Side-chain replacements in a nanobody against a SnoaL-like polyketide cyclase

The target was a SnoaL-like polyketide cyclase from Chitinophaga.

Target sequence: MTTQEKNKIIVRKFNEEFLMNGDLEVFETVVDKDFINYNFPASEDTRTITRDFIYTLHKAITNRKLTIIDMLTEGDKVVTFKTIEGTLSAPFMNATVIGSKITLKIIDIVQLRDEKYIGHWSVREVII

Starting nanobody, numbered sequentially rather than by an antibody scheme: EVQLVESGGGLVQAGGSLRLSCVASGITISNSILAWYRQPPGNERDWVATILGDKAYYADSVKGRFTVSRDNAKNTLYLQMNSLEPEDTATYYCWDQNRVIWGQGTLVTVSS

Backbone model:
């Protein structure tokens, strides 16, 4: 199995087990101690911020369904195009109509080393 | 150096009122999406109220009893809690969505 094939498996596991289900053991195992989320200022503990962002996503969007539309690799990076659908249960990223259906369209890039996340970039669109 | 610090918690009888404060330092709250969450004993944190711009949003369980507000000059978020009930007992947390940061919490205990 190539490194790129292994990396796709790891990214799929992370999406299914941590992003969707909040399995903290998966987060602690997969996300390297030196991980940087480049969506946040470099002066911050972006590993902890990433964990806490997902926690509040889970509180804000309930009955979640993940669809992975495509997953591409180049070098040490995996690009994932995905949607998360659910019910808005608290305001999230300017979405405020509680009880409505919400869809997040996400393209993210994860950089891996030794089967661990070391970097993350994403763009997200909120569709109501 | 970025901090949110809650205060104003305490013991209160059912039917009473409390006002919680959350003072921010190291950030300016005027452009943030700010919220209160609460963690009842033995439970996860639940959303209580959010202020976005000049608009406020509330969980159904607190509508009509709680009011969230912001004083930009004091860099402070408030939660006015009226008609308190024993089920309002929880540790209350201030949350800044833009910076993804929690305060350390303030305990509210409502006795019957």
């Amino acid at each position: 199995m190539t490194t790129q094939e292994k990396n796709k498996i790891i990214v799929r596991k992370f999406n299914e087990e941590f992003l969707m289900n909040g399995d903290l053991e998966v987060f602690e195992t997969v996300v390297d101690k030196d991980f940087i989320n480049y969506n946040f200022p470099a002066s911050e503990d972006t590993r902890t911020i990433t964990r806490d962002f997902i926690y509040t996503l889970h509180k804000a969007i309930t009955n979640r369904k993940l669809t992975i539309i495509d997953m591409l690799t180049e070098g040490d990076k995996v690009v994932t195009f995905k949607t998360i659908e659910g019910t808005l249960s608290a305001p999230f990223m300017n979405a405020t109509v509680i009880g409505s259906k919400i869809t997040l369209k996400i393209i993210d890039i994860v950089q891996l080393r030794d089967e661990k996340y070391i970097g993350h970039w994403s763009v997200r669109e909120v569709i109501i | 150096e970025v901090q949110l610090v809650e205060s104003g918690g305490g013991l209160v009888q059912a039917g009473g009122s409390l006002r919680l404060s959350c003072v921010a330092s190291g950030i300016t709250i005027s452009n943030s999406i700010l919220a209160w969450y609460r963690q009842p004993p033995g439970n996860e944190r639940d959303w209580v109220a959010t202020i976005l711009g000049d608009k406020a949003y509330y969980a159904d369980s607190v509508k009509g009893r709680f009011t969230v507000s912001r004083d930009n000059a004091k860099n402070t978020l408030y939660l006015q809690m009226n008609s308190l009930e024993p089920e309002d007992t929880a540790t209350y947390y201030c949350w800044d969505q833009n910076r993804v940061i929690w305060g350390q919490g303030t305990l509210v205990t409502v006795s019957s």

All structures and changes in binding described here were computed, not measured.

Following Y57N, the binder was predicted to bind the target more weakly than the starting design. In CDR2, Tyr57 had rested against the target's loop residues Pro91 and Thr96, whereas the smaller, more polar asparagine reached only Pro91. Contacts with target Lys59 also shifted, but reduced coverage of the loop seemed the likelier cause.

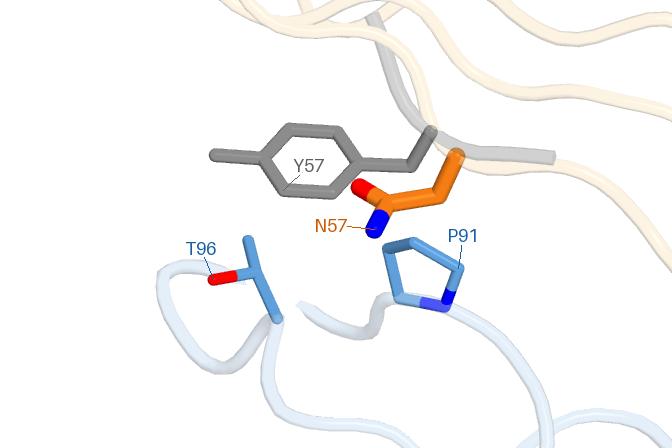
Y57N beside target Pro91 and Thr96, with the old side chain gray, the new one orange and target residues blue. Dashes in these pictures mark polar contacts in a single prediction; the text counts only contacts that most of the models share.

As for I33Q with K55E, the binder ended up with better predicted binding, and this mutant became the running best. In CDR1, Ile33 had only grazed target Asn94, while Gln33 made a hydrogen bond to the backbone of target Pro91. Position 55 in CDR2 had no lasting contact before or after. Elsewhere, binder Asp46 gained a salt bridge to target Lys59 and binder Trp95 met target Asp52, while binder Glu44 stopped packing against that lysine and binder Gln97 lost its hydrogen bond to the target's Met93 backbone. Neither replacement could be credited alone.

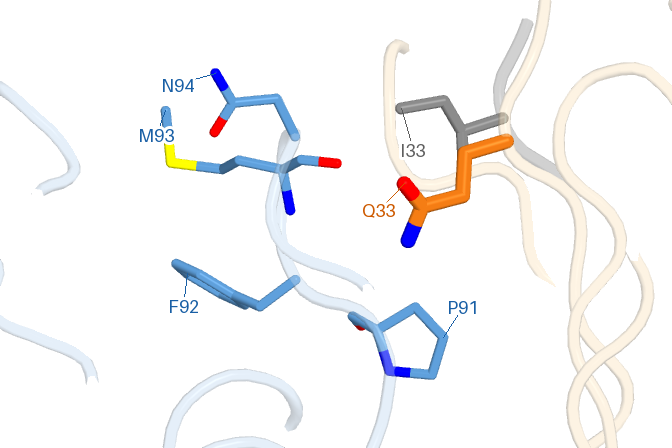
I33Q beside target Pro91, Phe92, Met93 and Asn94.

For L52T with Q97F, predicted binding was greatly weakened relative to the running best. Leu52 in CDR2 had lightly touched target Met93 and Thr96, and Gln97 in CDR3 had brushed target Phe53, Pro91, Phe92 and Met93. The mutant could not be placed reliably on the target, and the effects of shortening one side chain and enlarging the other were inseparable.

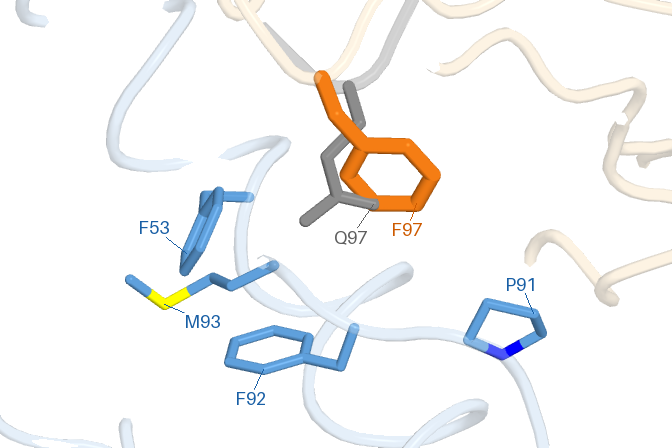
Q97F beside target Phe53, Pro91, Phe92 and Met93.

Following V100M, the binder was expected to bind far more weakly. Val100 in CDR3 had nestled against target Phe40 and the helical residues Ile49, Asp52 and Phe53. Methionine lost the Asp52 contact, and the salt bridge from binder Arg99 to target Glu44 disappeared. This largely hydrophobic patch apparently suited a compact, branched side chain better than a long, flexible one.

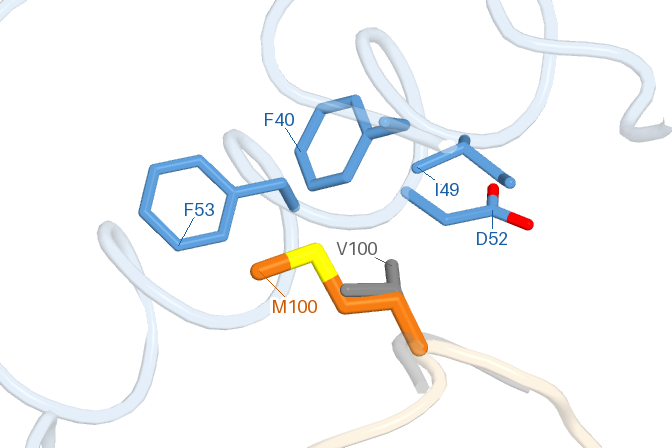
V100M beside target Phe40, Ile49, Asp52 and Phe53.

As for Y57T, the binder came out far worse in predicted binding. No dependable binding arrangement emerged, so there were no new contacts to inspect. Threonine was probably too short and polar to replace the tyrosine ring across target Pro91 and Thr96.

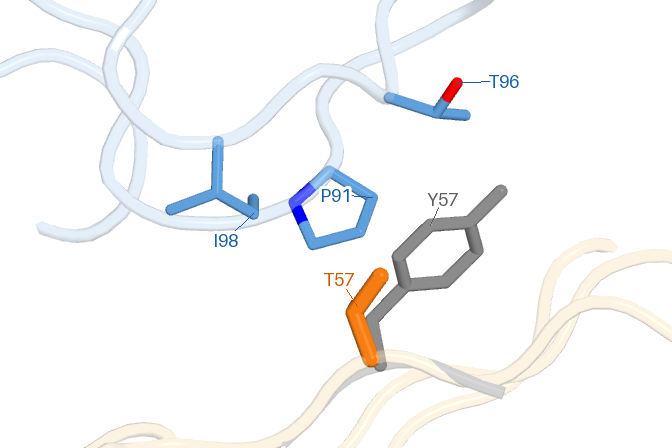
Y57T laid onto the earlier design's pose, with target Pro91, Thr96 and Ile98.

With Q97Y, computed binding was weakened relative to the running best. Tyrosine packed against target Phe53 and Met93, which glutamine had only skimmed, but binder Gln33 lost its hydrogen bond to the target's Pro91 backbone. The ring may have crowded the loop, costing more than the added packing returned.

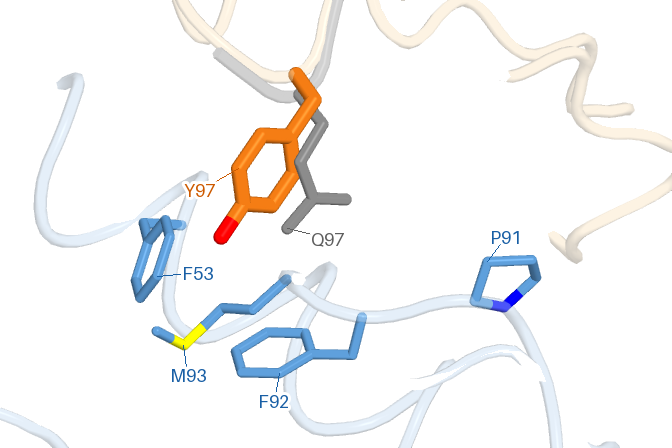
Q97Y beside target Phe53, Pro91, Phe92 and Met93.

Following L52I and Q97V together, the binder was predicted to bind much more weakly. Both original residues had made only light contacts, mostly around the target's Met93 loop, yet the mutant had no trustworthy pose. Each replacement introduced a branch next to the backbone, which might have distorted either binder loop, but the contacts did not settle the cause.

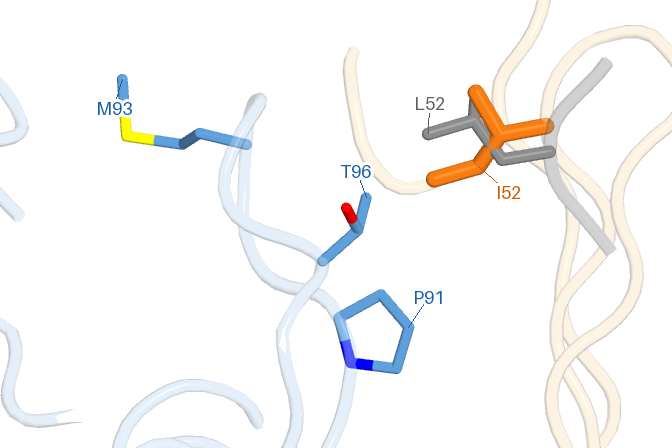
L52I beside target Pro91, Met93 and Thr96.

As for Y57T with V100F, modelled binding ended up far worse. The packing of binder Tyr57 on target Pro91 and Thr96, and of binder Val100 around target Phe53, gave way to an uncertain complex. Y57T alone had already caused a large drop, so any harm from the bulky phenylalanine remained unknown.

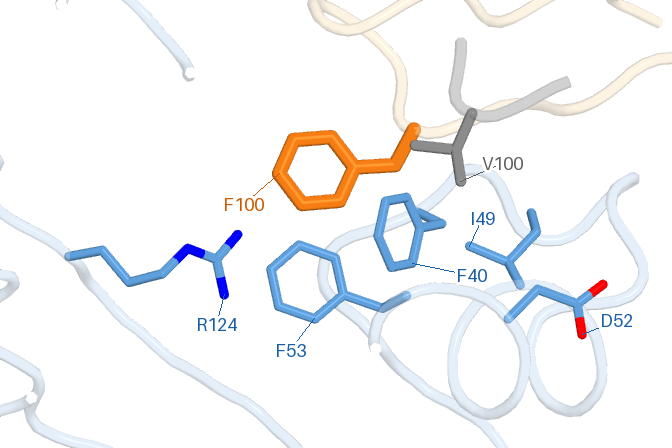
V100F beside target Phe40, Ile49, Asp52, Phe53 and Arg124.

For T50L with Y57N, the prediction was sharply weakened binding relative to the running best. Thr50 and Tyr57, both in CDR2, had shared target Pro91, and the mutant found no reliable placement. The milder loss from Y57N alone suggested that leucine added crowding, although that earlier mutant had been made from the starting design.

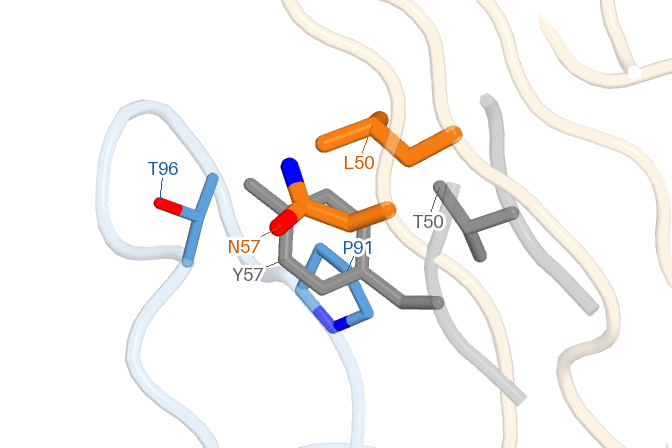
T50L and Y57N beside target Pro91 and Thr96.

Following Q97A, the binder was predicted to bind more strongly, and the replacement joined I33Q and K55E in the running best. Alanine gave up glutamine's faint contacts with target Phe53 and Pro91 through Met93 and made no steady ones of its own. Contacts alone did not explain the gain. Removing a flexible polar group from a greasy neighborhood may have helped, and limited room there would also fit the loss with tyrosine.

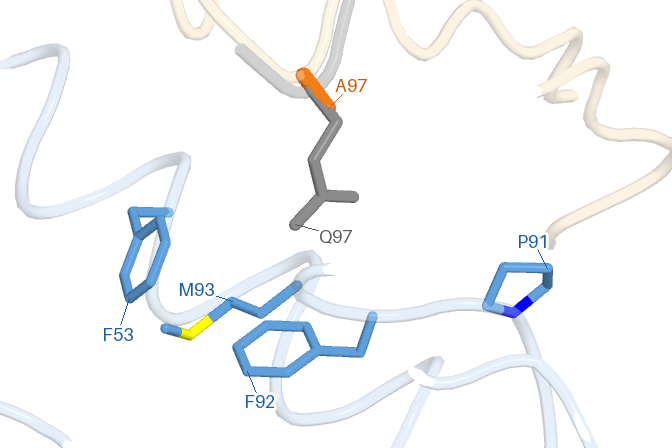
Q97A beside target Phe53, Pro91, Phe92 and Met93.

As for Y57I, the binder was expected to bind about as well as before, and the running best kept tyrosine. Isoleucine preserved the contacts with target Pro91 and Thr96, and both it and binder Trp47 reached target Ile98. This suggested that sufficient nonpolar surface mattered more here than an aromatic ring or a hydroxyl.

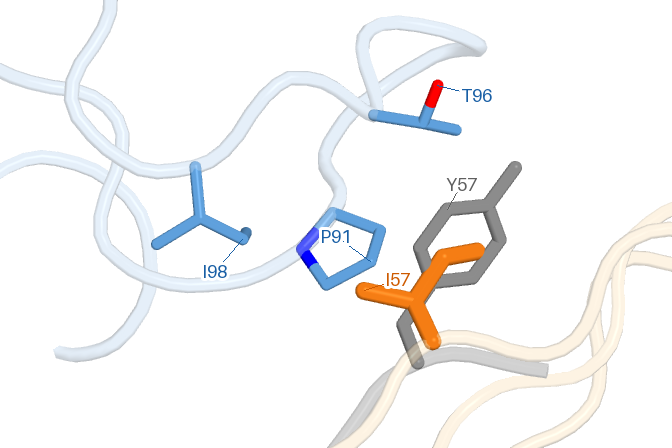
Y57I beside target Pro91, Thr96 and Ile98.

With Y57Q, predicted binding was severely weakened relative to the running best. The binder adopted a different pose, in which glutamine held no persistent target contact. As with asparagine and threonine, a polar side chain seemed a poor substitute for the ring against target Pro91 and Thr96.

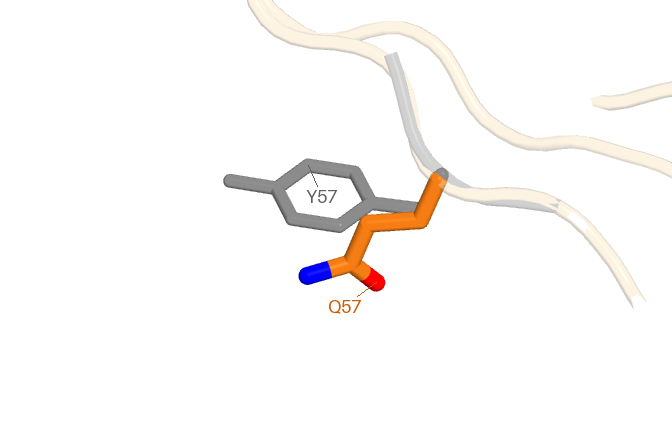
Y57Q with the old binder laid onto the new pose and no target residue near enough to draw.

Following W95F, the binder was computed to bind more strongly, and this mutant became the running best. Trp95 in CDR3 had lain against Asp52 and Thr56 on the target helix, and phenylalanine retained only Thr56. The smaller ring may have fitted the helix more comfortably, though no new contact accounted for the improvement.

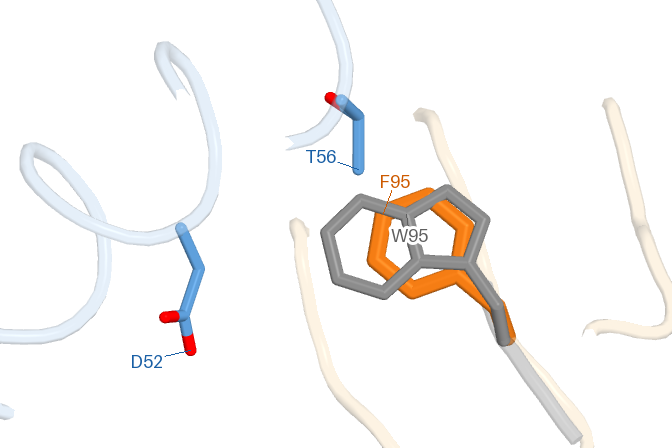
W95F beside target Asp52 and Thr56.

As for L52S, the binder ended up with far worse predicted binding. In the running best, binder Leu52 now leaned on target Asn94, whereas the serine mutant yielded no convincing complex. Serine probably lacked the nonpolar bulk to cover the target loop or support CDR2.

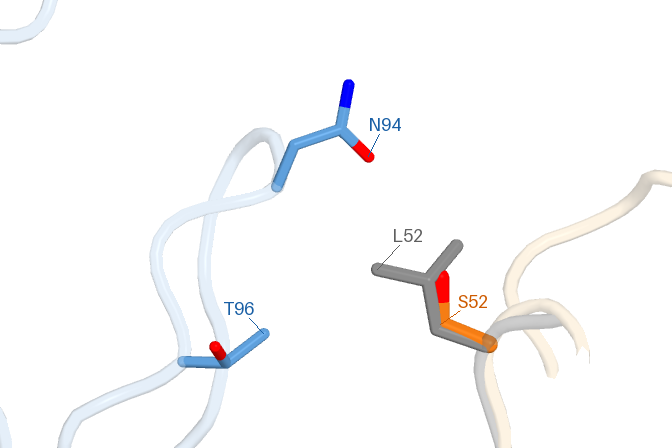
L52S laid onto the earlier design's pose, with target Asn94 and Thr96.

For V100M, this time in a binder carrying Q97A and W95F, predicted binding was again greatly weakened relative to the running best. Methionine kept target Phe40 and Phe53 but lost Ile49 and Asp52. The backbone hydrogen bond from binder Arg45 to target Tyr55 also went, as did the bond from binder Trp102 to target Asp52. The longer side chain may have pushed the framework away from the helix.

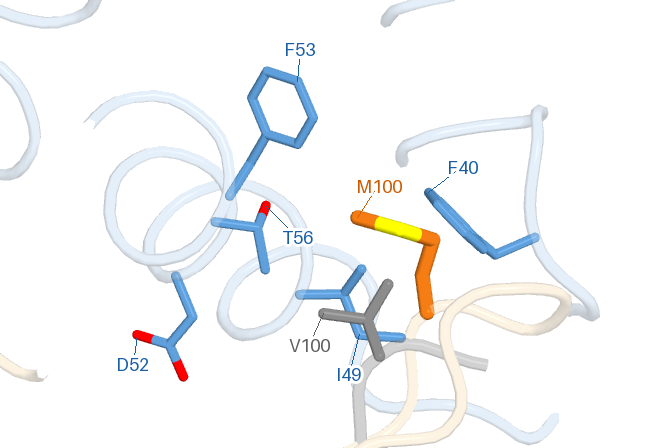
V100M beside target Phe40, Ile49, Asp52, Phe53 and Thr56.

Following L52D, the binder was expected to bind far more weakly. Leucine's packing against target Asn94 was exchanged for a short, charged side chain, and the binder's position became uncertain. Loss of hydrophobic surface was again a plausible cause, perhaps compounded by the cost of partly burying a carboxylate.

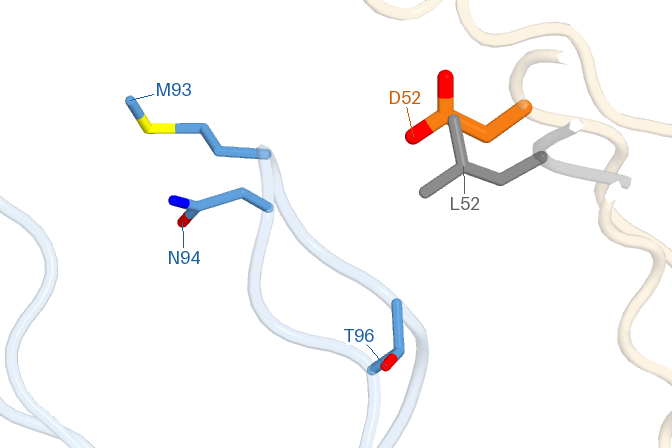
L52D beside target Met93, Asn94 and Thr96.

The best design overall carried I33Q, K55E, W95F and Q97A. Its predicted binding was far better than that of the starting design, and its interface was modelled with confidence.

Final sequence: EVQLVESGGGLVQAGGSLRLSCVASGITISNSQLAWYRQPPGNERDWVATILGDEAYYADSVKGRFTVSRDNAKNTLYLQMNSLEPEDTATYYCFDANRVIWGQGTLVTVSS

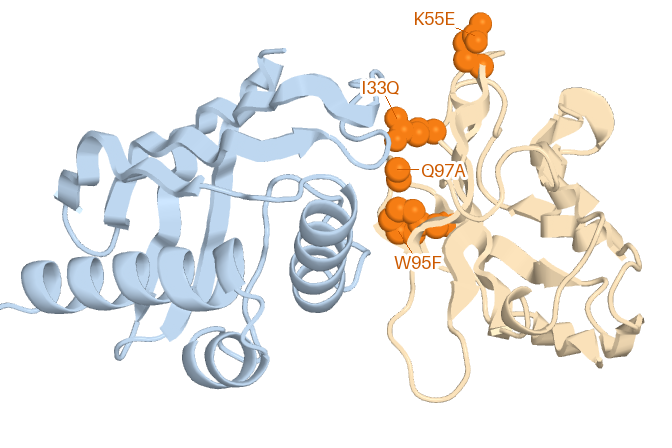
The whole final complex, with the target pale blue, the binder pale orange and side chains that differ from the start as orange spheres.

The predictions favored a binder that covered both the target's helix and its neighboring loop. On the helix side, they preferred compact Val100 against target Phe40, Ile49, Asp52 and Phe53, phenylalanine over tryptophan at binder position 95 against target Thr56, and a small alanine at binder position 97. The framework, which was never varied, supplied polar anchors: binder Glu44 and Asp46 formed salt bridges with target Lys59, while the binder's Arg45 backbone and Trp102 hydrogen-bonded to target Tyr55 and Asp52, respectively.

Along the loop, the predictions favored mostly nonpolar packing, with binder Trp47 and Thr50 on target Pro91, binder Leu52 on target Asn94, and tyrosine or isoleucine at binder position 57 across target Pro91 and Thr96. Binder Gln33 and Glu55 were supported only as a pair, and neither was among the final interface contacts. The binder replacements to avoid were methionine at 100, tyrosine at 97, and asparagine, threonine or glutamine at 57. Every mutant lacking Leu52 was also predicted to bind far worse, although only serine and aspartate were tried there alone.